# Mutating a nanobody against an Anaerolineae response regulator

The target was a response regulator transcription factor from Anaerolineae, possibly a single domain of it: MQLQIAFETKQQSPLSSREWDILLLLAEDYSNAQIARHLVISQHTVKVHLRHIFEKLEAQSRLGVVLLALRRGWLTLV

The starting binder was a 113-residue nanobody: DVQLVESGGGLVQPGGSLRLSCAASESISGIALMAWYRQGPGEQRELVAVIYIGGRTVYADSVKGRFTISRDNAKNMVYLLMSNLRPEDTAVYYCNRGGYGPWGQGTQVTVSS

Co-folded model of the target and the binder:
Amino acid sequence: MQLQIAFETKQQSPLSSREWDILLLLAEDYSNAQIARHLVISQHTVKVHLRHIFEKLEAQSRLGVVLLALRRGWLTLV
Amino acid sequence: DVQLVESGGGLVQPGGSLRLSCAASESISGIALMAWYRQGPGEQRELVAVIYIGGRTVYADSVKGRFTISRDNAKNMVYLLMSNLRPEDTAVYYCNRGGYGPWGQGTQVTVSS
């Protein structure tokens, strides 16, 4: 499944730019280790960012985050 | 926030080529993805090409095989090489950090028959 990033609405995401980066990689099925390697940060730091993303979006899992981003129009299935 | 400035647009004949440039105000090496979008007259902005931090690229079906996205982290530049241009490629082209606002002014590409 290939996700296409949709042009977004007038409302901005509550995510920071680093959290946005992580969301985009998460949606492309990158593992925490892959995210850490590419962003040159520790896996612990990735997990901290994920926890913040979960809190900000009131999501319980990485699947929940991706589904929420799809509902909000941040991502579009191709 | 990284500021992005698009350039390199212009008037070109069908079948011609252009290279668009996107200059970033700071390092792009740690950005998850960079993308080119375009918006034709009266149309919605659409994704054209994506380049991920690991080098993987993705293209819209309408431009696959004709356009090439690349990034030069040392120069903080992202490029879109457009070949075999068609009138349908006429649009304002925007560079963006995966849809994360704000958007720049864009650069106009006009392919006239």

The site comprised a helical face of the target, including Trp20, Asp21, Leu24, Leu25, Glu28, His38 and Leu39, and the N-terminal segment around Ile5 and Phe7. Numbering runs sequentially along each chain and follows no antibody scheme. Every structure and binding outcome here was computed, and none was measured. Each mutant was compared with the parent sequence, the best design up to that point, and its mutations were carried forward only if it improved on it.

## The acidic residues and the edge of CDR1

The first mutant was Tyr52→Arg/Arg97→Asn. In CDR2, Tyr52 had packed and hydrogen-bonded against target Glu28, while Arg97 in CDR3 formed a salt bridge with target Asp21. Judged against the parent sequence, the pair conferred diminished predicted binding. No reliable pose emerged, and either mutation could have been responsible.

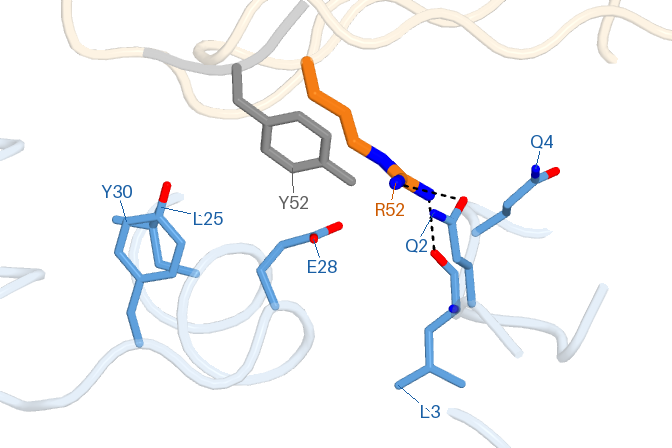
Tyr52→Arg near target Leu25, Glu28 and Tyr30, with the old side chain gray, the new one orange and target residues blue. Dashes in these pictures mark polar contacts in a single prediction; the text counts only contacts that most of the models share.

Arg97→Tyr altered only the partner of target Asp21. Following this mutation, predicted binding was reduced. The complex could not be modelled with confidence, plausibly because tyrosine offers the carboxylate no compensating charge.

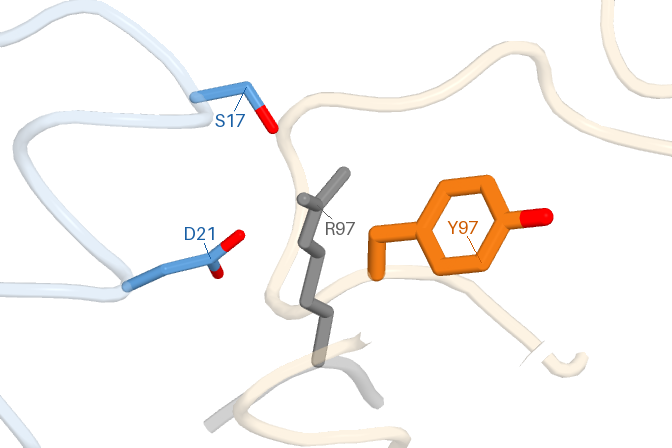
Arg97→Tyr beside target Ser17 and Asp21.

Gly30→Asn added a side chain in CDR1, where glycine had grazed target Arg18, Asp21 and Leu39. For this variant, the interface was predicted to bind about as well as before. Asn30 also brushed target His38 and Val40, and binder Ala32 gained packing against target Leu24, but these additions were apparently too marginal to matter.

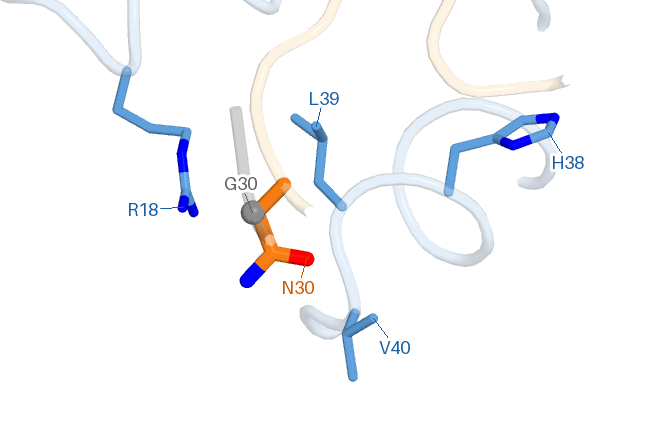
Gly30→Asn near target Arg18, His38, Leu39 and Val40.

Ile31→Val/Tyr52→Asn shortened a CDR1 residue in faint contact with target Asp21 and replaced the ring against target Glu28. Introducing the pair left predicted affinity essentially unchanged. The pose was uncertain, however, so whether asparagine took over the hydrogen bond remained unknown.

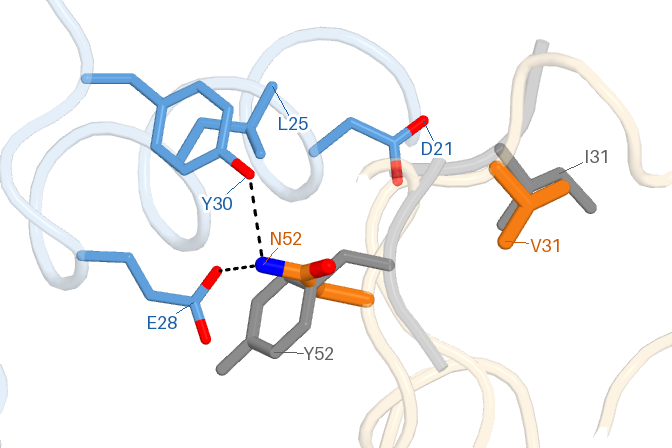
Ile31→Val/Tyr52→Asn with target Asp21, Leu25 and Glu28.

## The surface around Trp20 and Leu24

Gly98→Asn modified a CDR3 residue whose backbone hydrogen-bonded to target Trp20. Applied to this binder, it was predicted to be roughly neutral. The bond disappeared and Asn98 packed against target Ile5, an exchange that may have balanced out.

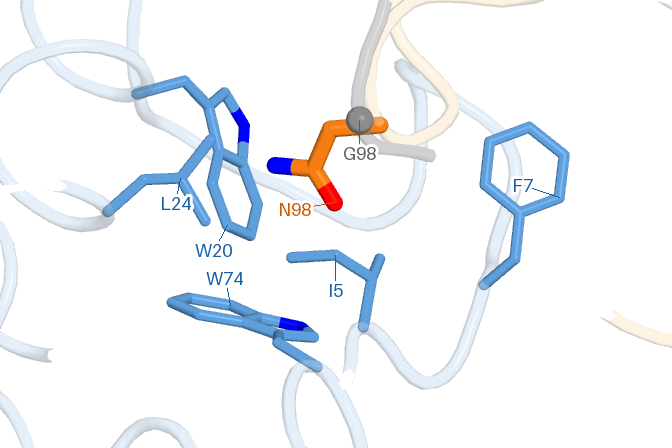
Gly98→Asn near target Ile5, Trp20 and Leu24.

In Ile31→Pro/Leu33→Trp, the original CDR1 residues had skimmed target Asp21 and rested on target Leu24, respectively. Relative to the parent sequence, the mutant showed diminished computed binding and had no dependable pose. Proline might have distorted the loop, or tryptophan might have crowded the leucine contact; the two effects could not be separated.

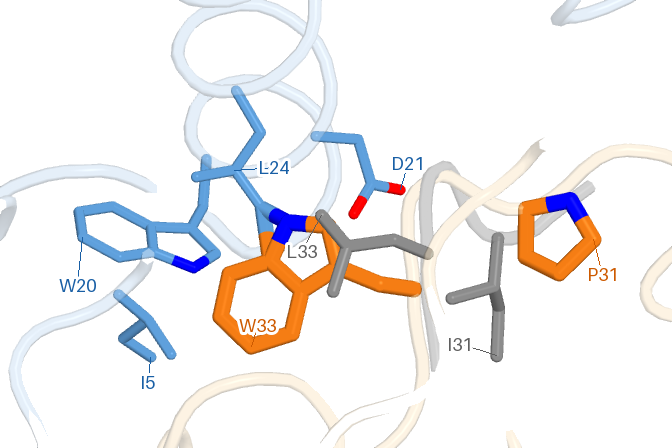
Ile31→Pro/Leu33→Trp facing target Trp20, Asp21 and Leu24.

Gly98→Ile returned to the backbone contact with target Trp20. After this mutation, modelled binding was reduced, and the binder could not be placed confidently. Since asparagine had been tolerated, the likelier difficulty was β-branching, which restricts backbone conformations that glycine and asparagine adopt readily.

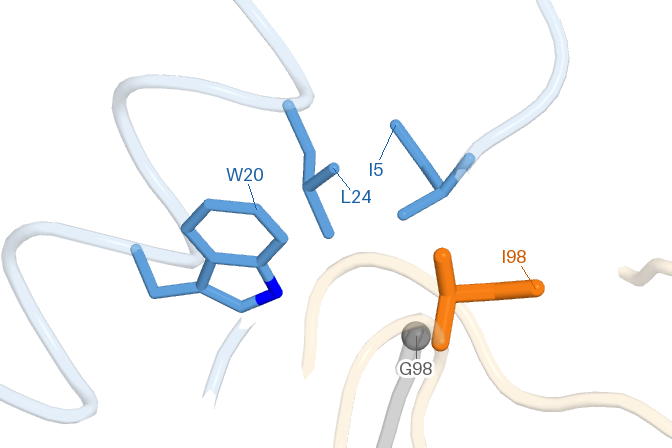
Gly98→Ile near target Ile5, Trp20 and Leu24.

Val58→Ile/Arg97→Ile enlarged a CDR2 residue at the fringe of target Gln2 and replaced the arginine paired with target Asp21. This variant was predicted to bind worse, with no settled pose. Loss of the charge could explain this, although the effect of Ile58 was not isolated.

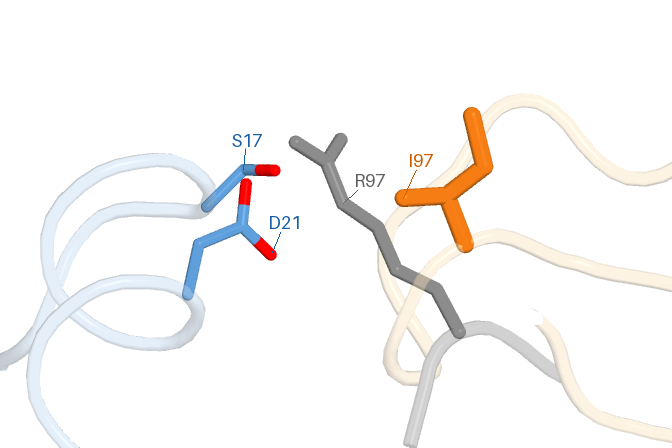
Arg97→Ile beside target Ser17 and Asp21.

Tyr100→Ile replaced a CDR3 ring lying across target Ser16, Ser17 and Trp20. Introducing it left the expected affinity about the same. Isoleucine retained only the Trp20 contact, suggesting that packing against the serines contributed little.

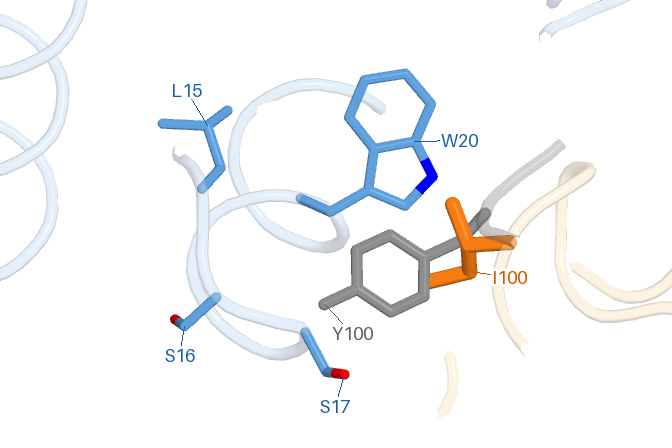
Tyr100→Ile near target Ser16, Ser17 and Trp20.

## The helical face from Asp21 to Leu39

Tyr52→Phe removed just the hydroxyl that bonded to target Glu28. It was predicted to be detrimental to binding, and no trustworthy pose was obtained. Given the neutral result for the mutant containing Asn52, hydrogen-bonding capacity may have mattered more here than the ring.

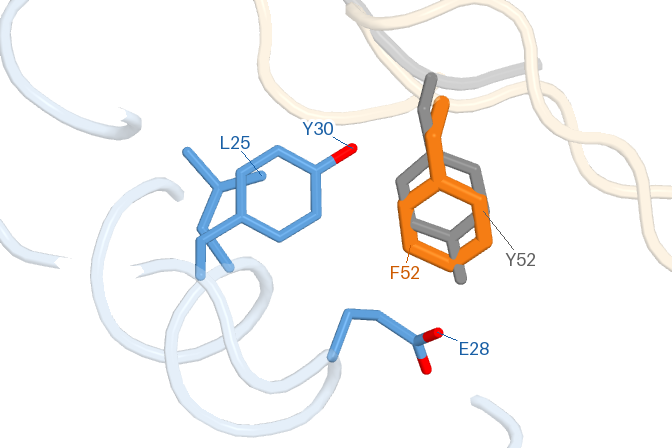
Tyr52→Phe with target Leu25, Glu28 and Tyr30.

Ile53→Thr/Arg56→Asn changed two CDR2 residues, the first packed against target His38 and Leu39 and the second salt-bridged to target Glu28. Compared with the parent sequence, the pair conferred weaker predicted binding. The pose was unresolved, and the loss of hydrophobic surface, charge or both may have been the cause.

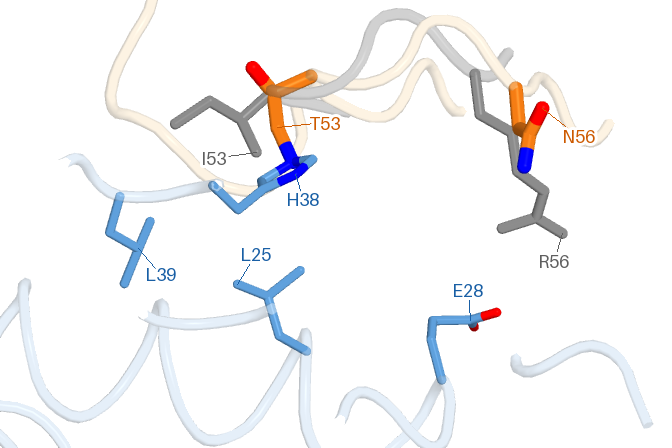
Ile53→Thr/Arg56→Asn near target Leu25, Glu28, His38 and Leu39.

Arg97→Ala truncated the side chain that reached target Asp21. Following the truncation, computed binding fell, again without a reliable pose. Small, polar, aliphatic and aromatic replacements had now all featured in poorer mutants, pointing to their shared loss of the salt bridge.

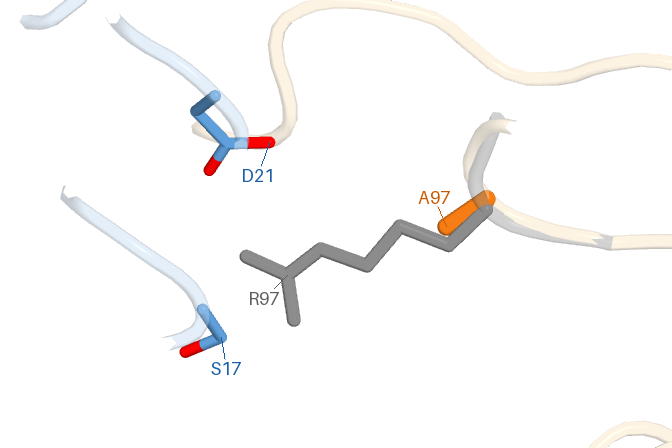
Arg97→Ala, laid onto the parent's pose, beside target Ser17 and Asp21.

Ala32→Leu enlarged a CDR1 residue that packed against target Asp21 and Leu25 and hydrogen-bonded to Asp21 through its backbone. The resulting interface was expected to bind worse, and its geometry was uncertain. Leucine was probably too large for so close an approach to the helix.

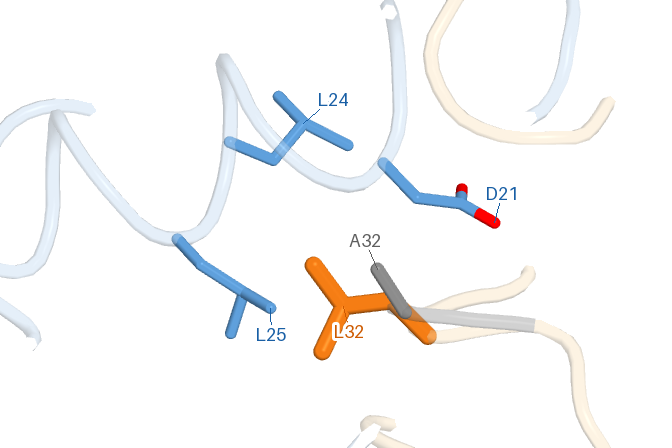
Ala32→Leu facing target Asp21, Leu24 and Leu25.

## The CDR3 tip and neighbouring loops

Gly98→Ile/Tyr100→Met altered both the residue hydrogen-bonded to target Trp20 and the ring packed against it. Introducing the pair decreased predicted affinity and yielded no credible pose. Ile98 had been unfavorable alone, so the result said little about methionine.

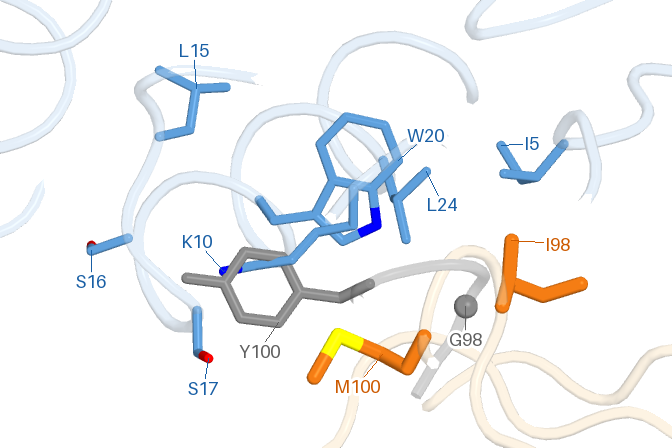
Gly98→Ile/Tyr100→Met near target Ile5, Ser17 and Trp20.

Val50→Ala trimmed a CDR2 residue that had no consistent contact with the target. Applied to this binder, it was predicted to be beneficial, and the mutant became the parent sequence. Ala50 made no stable contact either, but binder Ala32 gained packing against target Leu24. That contact had also appeared with the neutral Gly30→Asn, so it did not by itself explain the gain.

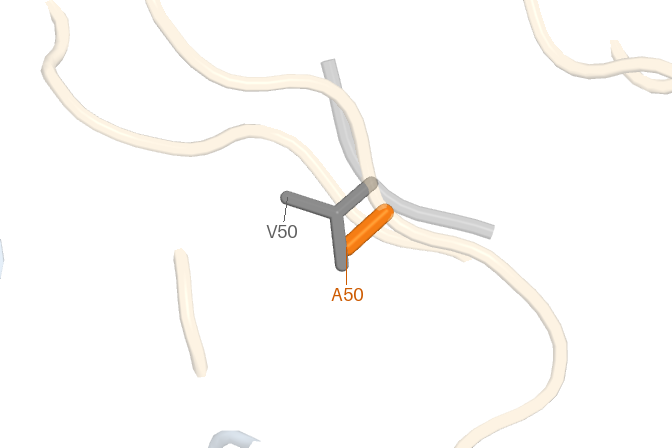
Val50→Ala, with no target residue close enough to be drawn.

Gly98→Asn/Tyr100→Asn was made on this background. Gly98 still bonded to target Trp20, while Tyr100 packed against target Ser16, Ser17 and Trp20 and hydrogen-bonded to the backbone of Leu15 and Ser17. Judged against the parent sequence, the pair conferred improved predicted binding and was carried forward.

Asn98 only grazed target Ile5 and Trp20, and Asn100 had no persistent partner. Elsewhere, target Phe7 exchanged the framework residues Arg45 and Trp103 for Leu47. Binder Ile53 gained packing against target Leu25, as did Arg56 against target Gln2, while Tyr52 lost its hydrogen bond to target Glu28. The benefit may therefore have come from a resettling of the interface. Asn98 had been neutral before Ala50 was present, and neither asparagine could be credited alone.

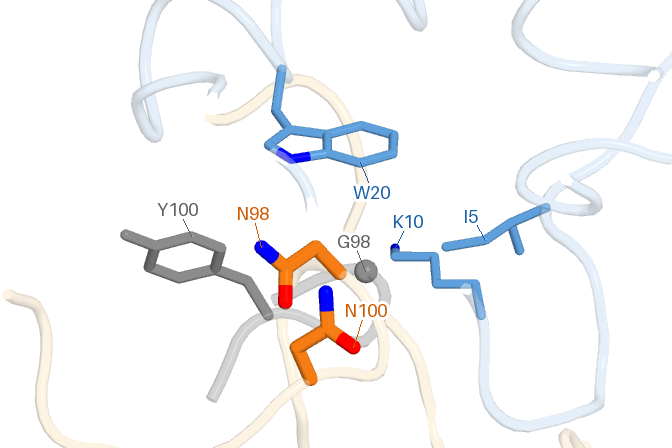
Gly98→Asn/Tyr100→Asn near target Ile5, Lys10 and Trp20, with the old binder laid onto the new pose.

Gly99→Pro changed the residue between the asparagines, which had lacked any regular target contact. Following this mutation, predicted binding was enhanced, and the proline was retained. Pro99 packed against target Trp20, Asn98 gained a hydrogen bond to target Ser17, and Asn100 packed against target Ser13 and bonded to its backbone. Proline probably supplied a nonpolar surface for the indole while stiffening the loop in a shape that positioned both neighbours.

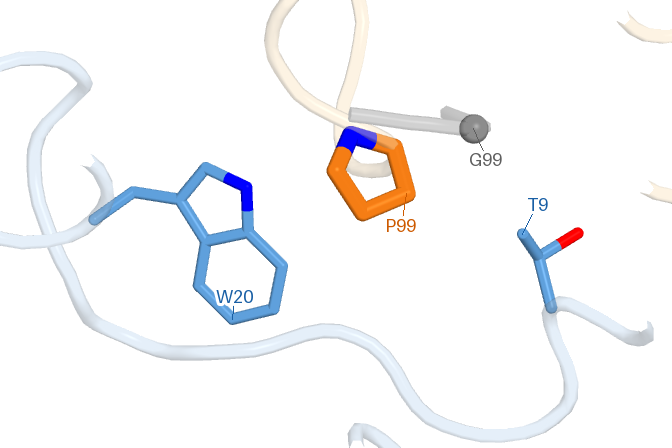
Gly99→Pro near target Thr9 and Trp20.

In Gly30→Asn/Ile53→Leu, the glycine backbone had been bonded to target Arg18, and the isoleucine had packed against target Leu25 and His38. For this variant, the interface was predicted to bind much as before, and the parent sequence was kept. Asn30 preserved the backbone bond and added packing against target Leu39, whereas Leu53 kept only His38, so the gain and loss may have cancelled.

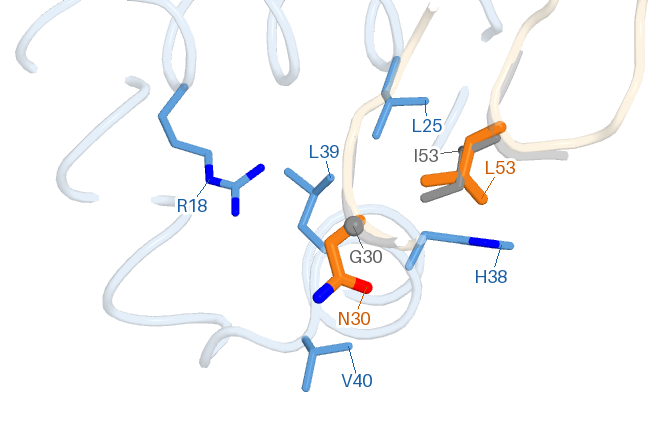
Gly30→Asn/Ile53→Leu near target Arg18, Leu25, His38 and Leu39.

## The complete interface

The best design carried Val50→Ala/Gly98→Asn/Gly99→Pro/Tyr100→Asn. It had a confidently modelled interface and was predicted to bind far better than the starting nanobody.

Its sequence was: DVQLVESGGGLVQPGGSLRLSCAASESISGIALMAWYRQGPGEQRELVAAIYIGGRTVYADSVKGRFTISRDNAKNMVYLLMSNLRPEDTAVYYCNRNPNGPWGQGTQVTVSS

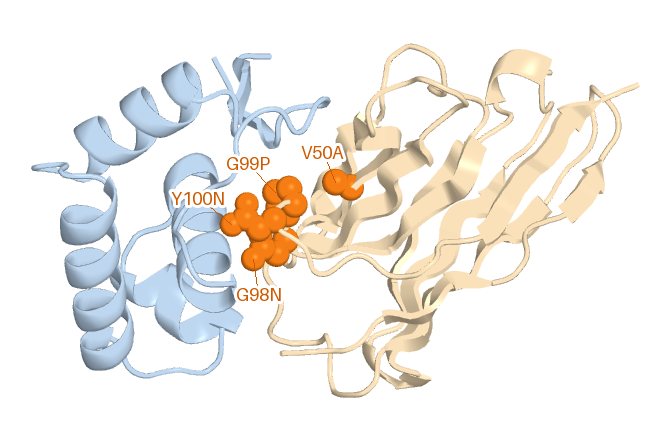
The final complex, with the target pale blue, the binder pale orange and the side chains that differ from the start as orange spheres.

The predictions favored positive charge opposite the target's acidic residues. Binder Arg97 paired with Asp21, despite lying near target Arg18, and Arg56 paired with Glu28, although its importance was never tested alone. Position 52 appeared to suit a hydrogen-bonding side chain; in the final model, tyrosine packed against target Glu28 and bonded to the backbone of target Ile5.

Around these charges, the models favored a small Ala32 against target Asp21, Leu24 and Leu25, with aliphatic residues at 33 for target Ile5 and Leu24 and at 53 for target Leu25 and His38. Binder Leu47, Val58 and Ala60 packed around target Phe7. Alanine was preferred to valine at 50, and CDR3 fared best with Pro99 on target Trp20, flanked by asparagines bonding to target Ser17 and Ser13. The changes to avoid, on these predictions, were loss of the charge at 97, bulk at 32, phenylalanine at 52 and isoleucine at 98.